# Pairing a minibinder with a strand of its target

The starting design is a 71-residue minibinder that lays its last strand alongside a strand of its target, a regulator of ribonuclease activity B domain-containing protein from Pseudomonadota.

Target sequence: MIKNFPNDDDGDVLKGLQEKGVDLNQPRKIEYYCYAENESVAFKIAAKIEDLGYQCDVFHDENASSIDKVYSVYCAQIMVPAYDDIIRTQSELNSALSNFNTKCDGWGTLVE

Starting design: GPPRERKARIIFVKPDGSEVTRTAVAIEYPDEEEKLYRVVLDGEEREYTKKELIEAARERGLDVVRIITQK

Binder Thr69 and Lys71 form backbone hydrogen bonds with target His60 and Val58, respectively, while binder Ile68 and Gln70 rest against target Phe59. Around this pairing, salt bridges join binder Arg9, Lys35 and Lys71 to target Glu31, Glu62 and Glu39, in that order. Every structure and outcome here comes from computational prediction, and none has been measured in an experiment.

## The pairing strand and its surroundings

What does Thr69→Pro do in the binder's last strand? Computed binding goes down sharply. Thr69 pairs with the backbone of target His60, and the variant cannot be placed reliably on the target. Proline lacks an amide hydrogen and restricts the backbone, so it probably disrupts the pairing. The starting design remains the incumbent, the best design so far and the one on which each trial builds.

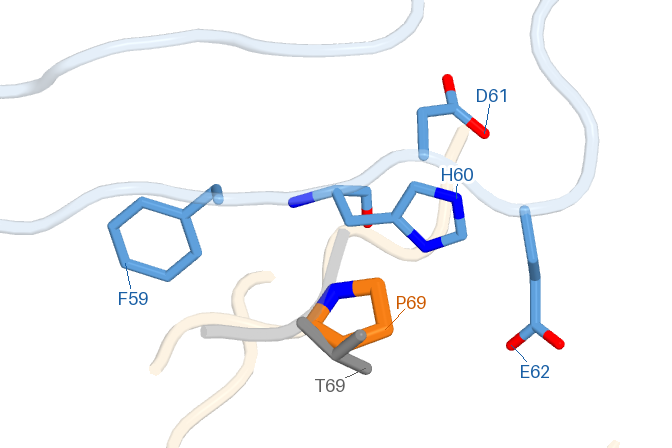
Binder Thr69→Pro beside target Phe59, His60, Asp61 and Glu62, with the old side chain gray, the new one orange and target residues blue. Throughout, dashed lines are the polar contacts of just the one model drawn; some don't hold up in repeat predictions, and the text doesn't count them.

How does Ile68→Lys fare, one position earlier? It is predicted to be harmless, but brings no gain and is not kept. Isoleucine lies against target Phe59, His60, Asp61 and Tyr74. Lysine gives up His60 and Tyr74 but adds a salt bridge to Asp61 and a hydrogen bond to target Ser72. The polar gains may offset the lost packing.

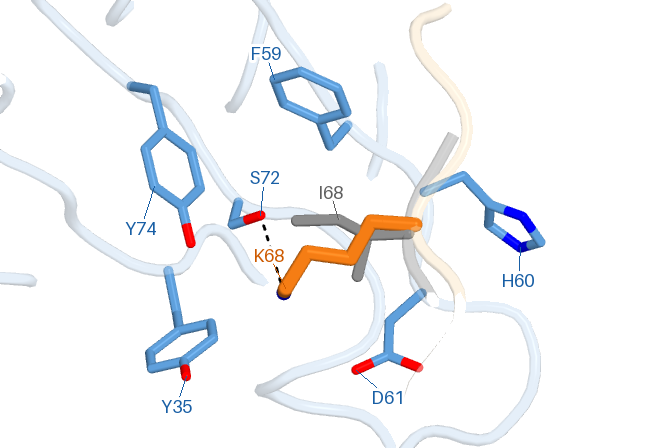
Binder Ile68→Lys among target Phe59, His60, Asp61, Ser72 and Tyr74.

What follows from Arg9→Val in the binder's first strand? The variant is expected to be a much weaker binder. Arginine pairs its charge with target Glu31 and leans on target Phe59, whereas valine yields no dependable model of the complex. A short, neutral side chain presumably cannot do the same work.

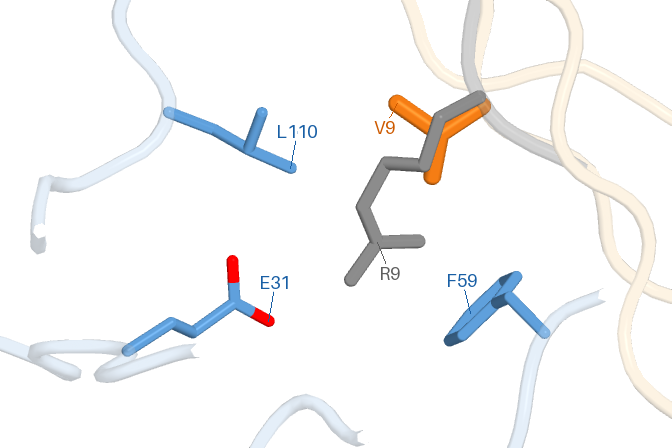
Binder Arg9→Val with target Glu31, Phe59 and Leu110.

## The binder's C-terminal end

What happens with Gln70→Lys, near the end of the pairing strand? Computed binding goes up, and this variant becomes the incumbent. Both side chains lie against target Asp57 and Phe59, but lysine turns a hydrogen bond with Asp57 into a salt bridge, the likely source of the gain. Elsewhere, binder Arg9 gains contact with target Leu110, and binder Tyr37 loses its hydrogen bond to target Glu62.

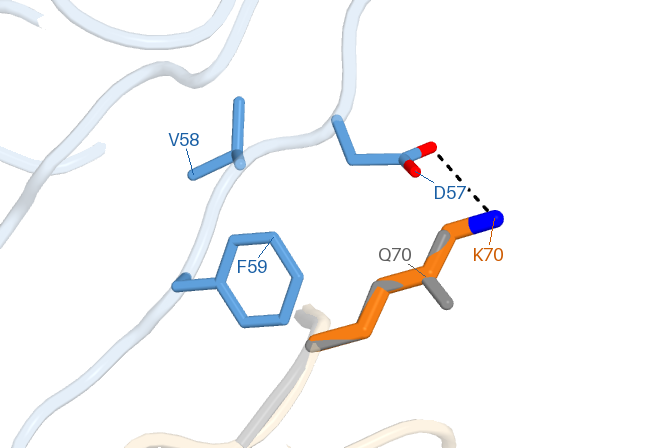
Binder Gln70→Lys beside target Asp57, Val58 and Phe59.

With binder Lys70 in place, how does Thr69→Pro fare? It is again predicted to be very harmful. The incumbent's backbone bond to target His60 gives way to a complex too uncertain to interpret. A better charge match next door apparently cannot make up for a backbone unsuited to pairing.

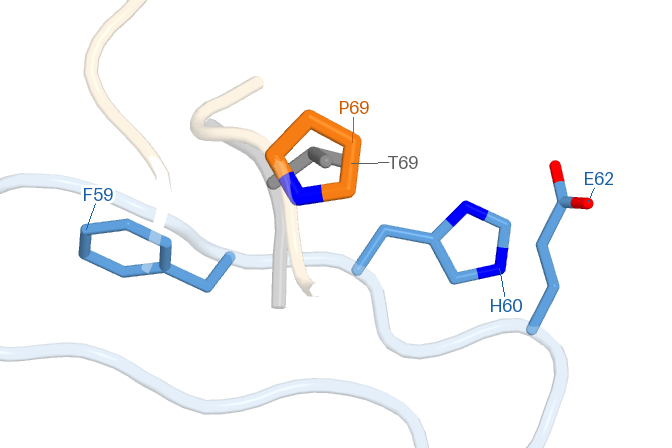
Binder Thr69→Pro with target Phe59, His60 and Glu62.

What does Lys71→Leu do at the binder's last residue? It is expected to enhance affinity, and it is carried forward alongside Lys70. Lys71 touches target Glu39, Phe43, Val58 and His60 and forms a salt bridge with Glu39. Leucine loses that bridge, keeps the packing and the backbone bond to Val58, and also reaches target Tyr71. This largely aromatic and nonpolar pocket seems to reward a hydrophobic fit more than a charge pair.

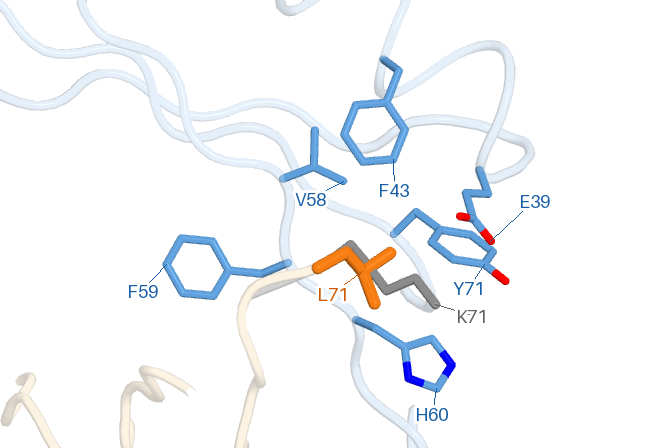
Binder Lys71→Leu among target Glu39, Phe43, Val58, His60 and Tyr71.

How does Lys70→Arg compare with the new incumbent? Computed binding holds about level, so lysine stays. Arginine makes the same salt bridge to target Asp57 and the same contact with target Phe59, which suggests that positive charge matters more here than the group carrying it.

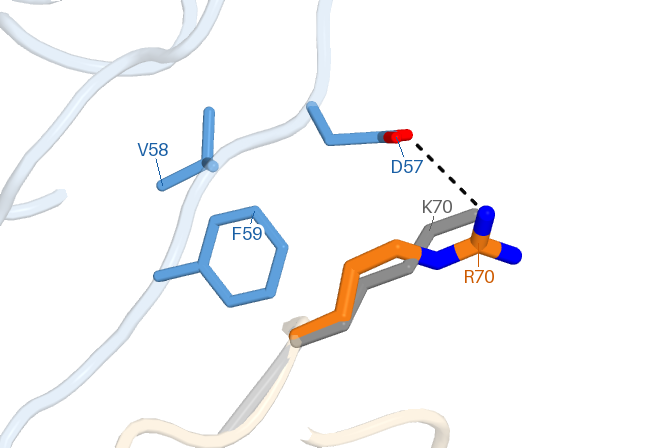
Binder Lys70→Arg beside target Asp57, Val58 and Phe59.

What comes of Leu71→Phe at the binder's tip? It is expected to hurt badly. Phenylalanine retains leucine's partners and its backbone bond to target Val58, and even adds contact with target Phe59, so the contacts do not explain the drop. The rigid ring may fit the pocket less comfortably, but that is conjecture.

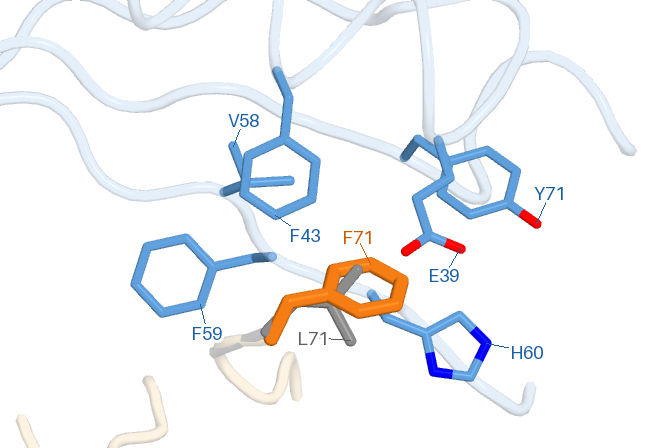
Binder Leu71→Phe among target Glu39, Phe43, Val58, Phe59, His60 and Tyr71.

And what of Leu71→Asn? Computed binding goes down steeply, and leucine stays. Asparagine keeps the backbone bond to target Val58 and forms hydrogen bonds with target Glu39 and His60, but no longer reaches target Tyr71. Those bonds probably do not repay the cost of drawing an amide out of water and giving up leucine's nonpolar surface.

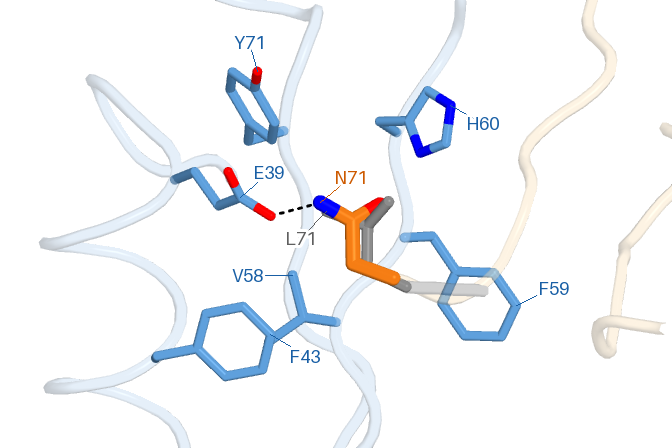
Binder Leu71→Asn among target Glu39, Phe43, Val58, His60 and Tyr71.

Back in the pairing strand, what does Thr69→Val do? It is expected to help greatly, and it joins Lys70 and Leu71 in the incumbent. Valine replaces threonine's hydroxyl with a methyl group, preserves the backbone bond to target His60 and settles against target Glu62. Glu62 also gains packing from binder Lys35, a hydrogen bond from binder Tyr37 and another, to its backbone, from binder Lys50, although binder Ile68 loses touch with His60. Valine favors strands and may steady this one in a position that suits its neighbors.

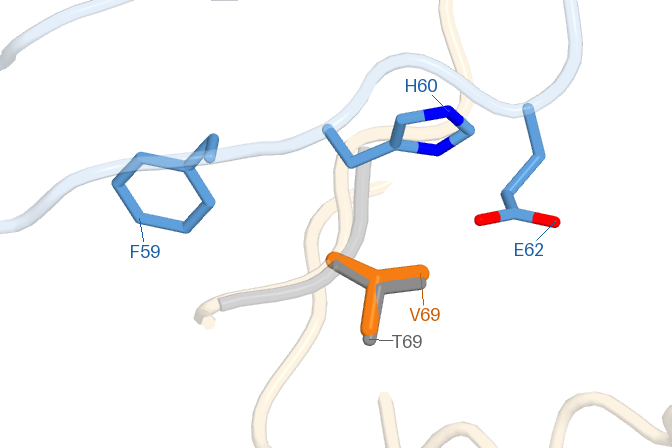
Binder Thr69→Val with target Phe59, His60 and Glu62.

## Along the target's strand and adjoining loop

What is the effect of Val65→Gly, early in the binder's pairing strand? It is expected to reduce affinity severely. Valine only grazes target Asp61 and Asn63, yet the glycine variant finds no trustworthy placement. Such light contacts do not account for this, and glycine's flexibility may instead loosen the binder's own strand.

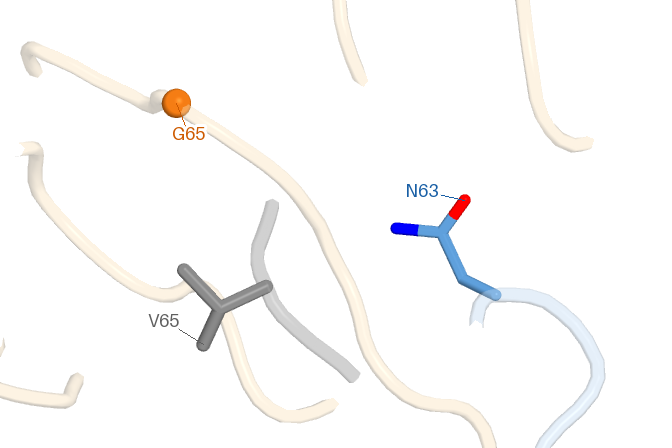
Binder Val65→Gly near target Asn63.

How does Val65→Tyr fare at the same position? Computed binding is essentially unchanged, and valine is retained. Where valine merely brushes the target, tyrosine makes a hydrogen bond through its backbone to target Asn63. Both residues suit strands, consistent with this position mainly supporting the binder's shape.

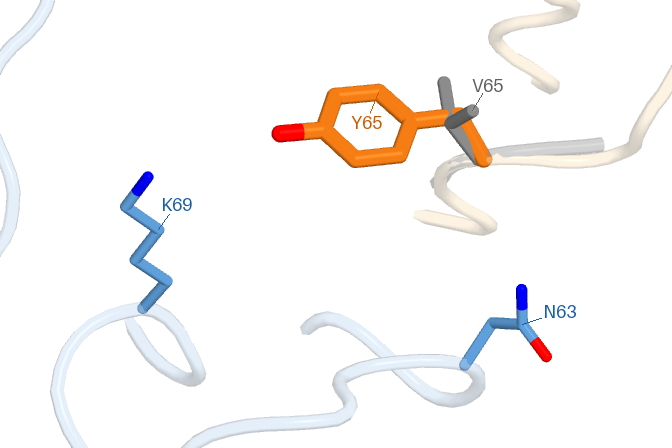
Binder Val65→Tyr near target Asn63 and Lys69.

What does Val69→Pro do to the incumbent? It is predicted to be strongly harmful. Valine supplies the backbone bond to target His60 and contact with target Glu62, while proline leaves the binding arrangement unresolved. Proline fares alike whether it replaces threonine or valine, which points to its backbone chemistry as the cause.

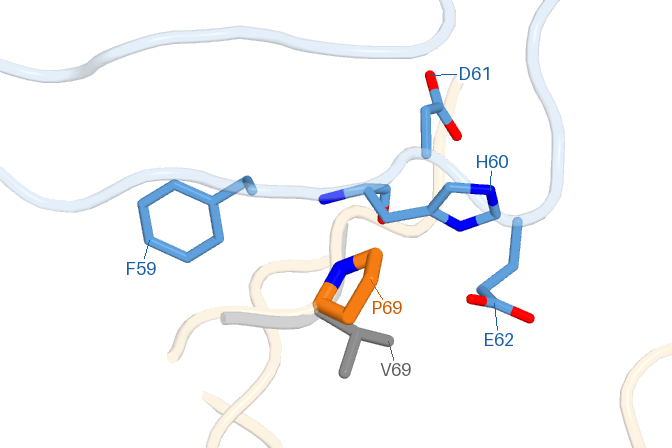
Binder Val69→Pro beside target Phe59, His60, Asp61 and Glu62.

What happens with Arg9→Glu in the binder's first strand? Computed binding goes down by a wide margin. Arginine's salt bridge to target Glu31 and its packing with target Phe59 and Leu110 disappear, leaving a negative charge near Glu31. Hydrogen bonds from binder Tyr37 to target Glu62 and from binder Val64 to target Asn63 also go. Repulsion probably contributes, though the earlier valine result suggests that losing arginine is costly in itself.

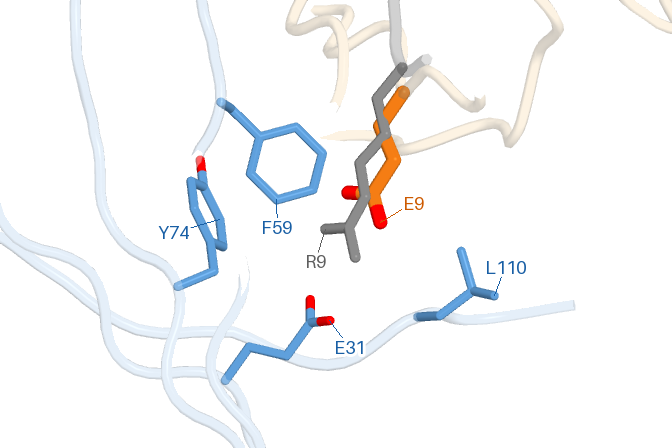
Binder Arg9→Glu with target Glu31, Phe59, Tyr74 and Leu110.

How does Ile67→Val play out in the middle of the pairing strand? The variant is expected to be a far weaker binder. Isoleucine bonds through its backbone to target Asp61 and Glu62 and nestles against Glu62 and target Asn63. Valine gives no reliable complex to inspect. It could in principle make the same backbone bonds, so the missing carbon may matter for packing, but the size of the effect is unexplained.

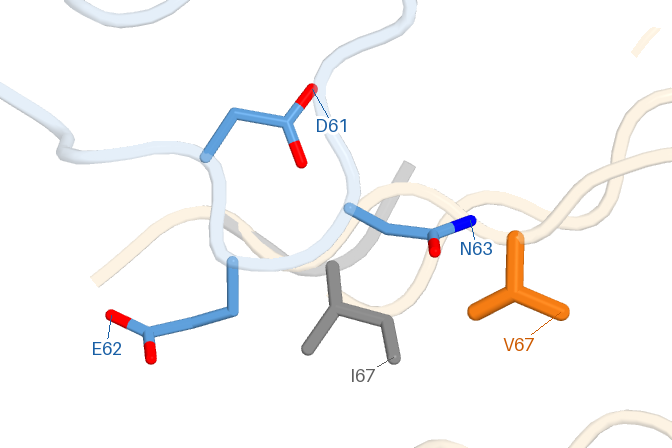
Binder Ile67→Val beside target Asp61, Glu62 and Asn63.

What does Ile68→Tyr do next door? It is predicted to be harmless but no improvement, so isoleucine stays. Tyrosine keeps contact with target Phe59, Asp61 and Tyr74, adds target His60 and Ser72, and donates a hydrogen bond to the backbone of target Lys69. Binder Lys7 gains a salt bridge to target Asp57, but some contacts with target Glu62 and Leu110 are lost. The gains and losses appear to cancel.

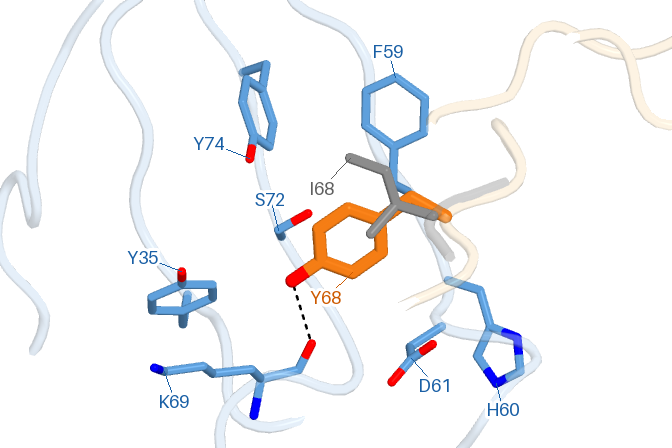
Binder Ile68→Tyr among target Phe59, His60, Asp61, Lys69, Ser72 and Tyr74.

## The flanks of the interface

What follows from Lys50→Phe in the binder's helix? It is expected to reduce affinity. Lysine forms hydrogen bonds with target Asn63 and the backbone of target Glu62, whereas phenylalanine only rests against Asn63. Binder Tyr37, Val64 and Arg66 also lose hydrogen bonds to the target. This polar loop seems to prefer a hydrogen bond donor to a nonpolar ring.

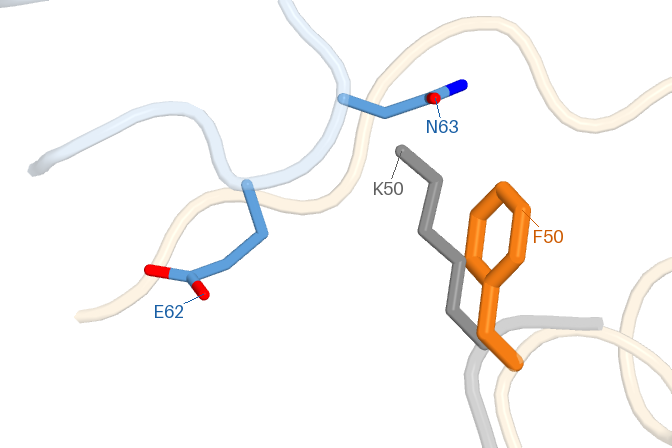
Binder Lys50→Phe beside target Glu62 and Asn63.

How does Thr23→Ile fare in the binder's second strand? Computed binding stays about the same, and the incumbent stands. Threonine bonds to target Glu112 through both backbone and side chain, while isoleucine just skims target Leu110. Glu112 ends the target chain and may be mobile, which could make those bonds worth little.

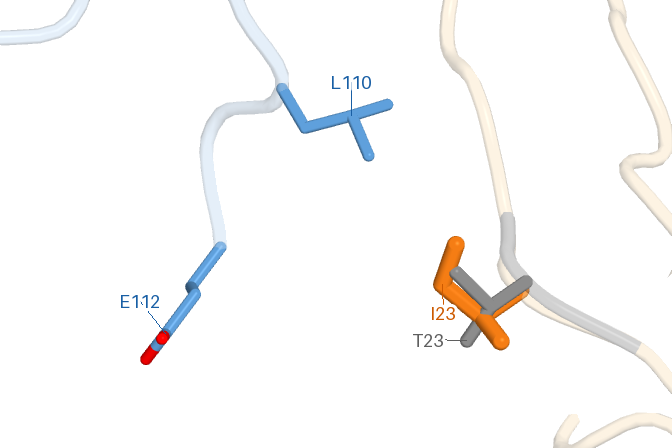
Binder Thr23→Ile near target Leu110 and Glu112.

## The whole interface

The best design carries Thr69→Val, Gln70→Lys and Lys71→Leu, and is expected to be a much stronger binder than the starting design.

Final design: GPPRERKARIIFVKPDGSEVTRTAVAIEYPDEEEKLYRVVLDGEEREYTKKELIEAARERGLDVVRIIVKL

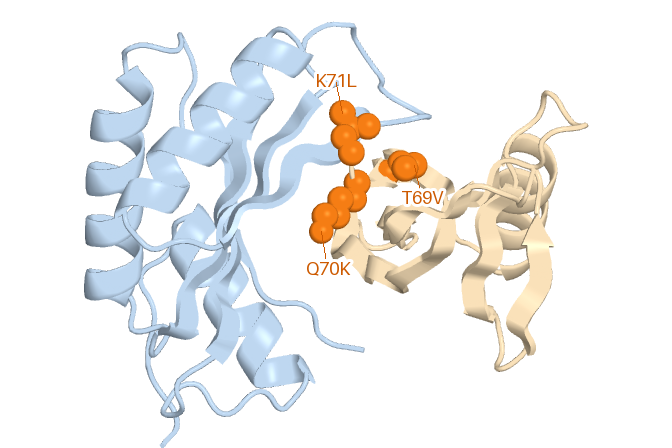
The final complex, with the target pale blue, the binder pale orange and the side chains that differ from the start shown as orange spheres.

The predictions favor a binder strand whose backbone pairs with the target from Val58 to Glu62. Along that stretch of the binder they favor isoleucine at 67, valine at 69, lysine or arginine at 70 opposite target Asp57, and leucine at 71 in the pocket lined by target Phe43 and Tyr71. Beyond it, they favor binder Arg9 facing target Glu31 and a donor such as binder Lys50 beside target Glu62 and Asn63. The binder has more freedom at 68, which accepts lysine or tyrosine, at 65, which accepts tyrosine, and at 23, which accepts isoleucine.

The same predictions argue against proline at binder position 69, glycine at 65, valine at 67, phenylalanine or asparagine at 71, valine or glutamate at 9, and phenylalanine at 50. Extra contacts alone do not reliably raise computed binding. The gains come with side chains that preserve the strand pairing and match the charge and shape of the surface they face.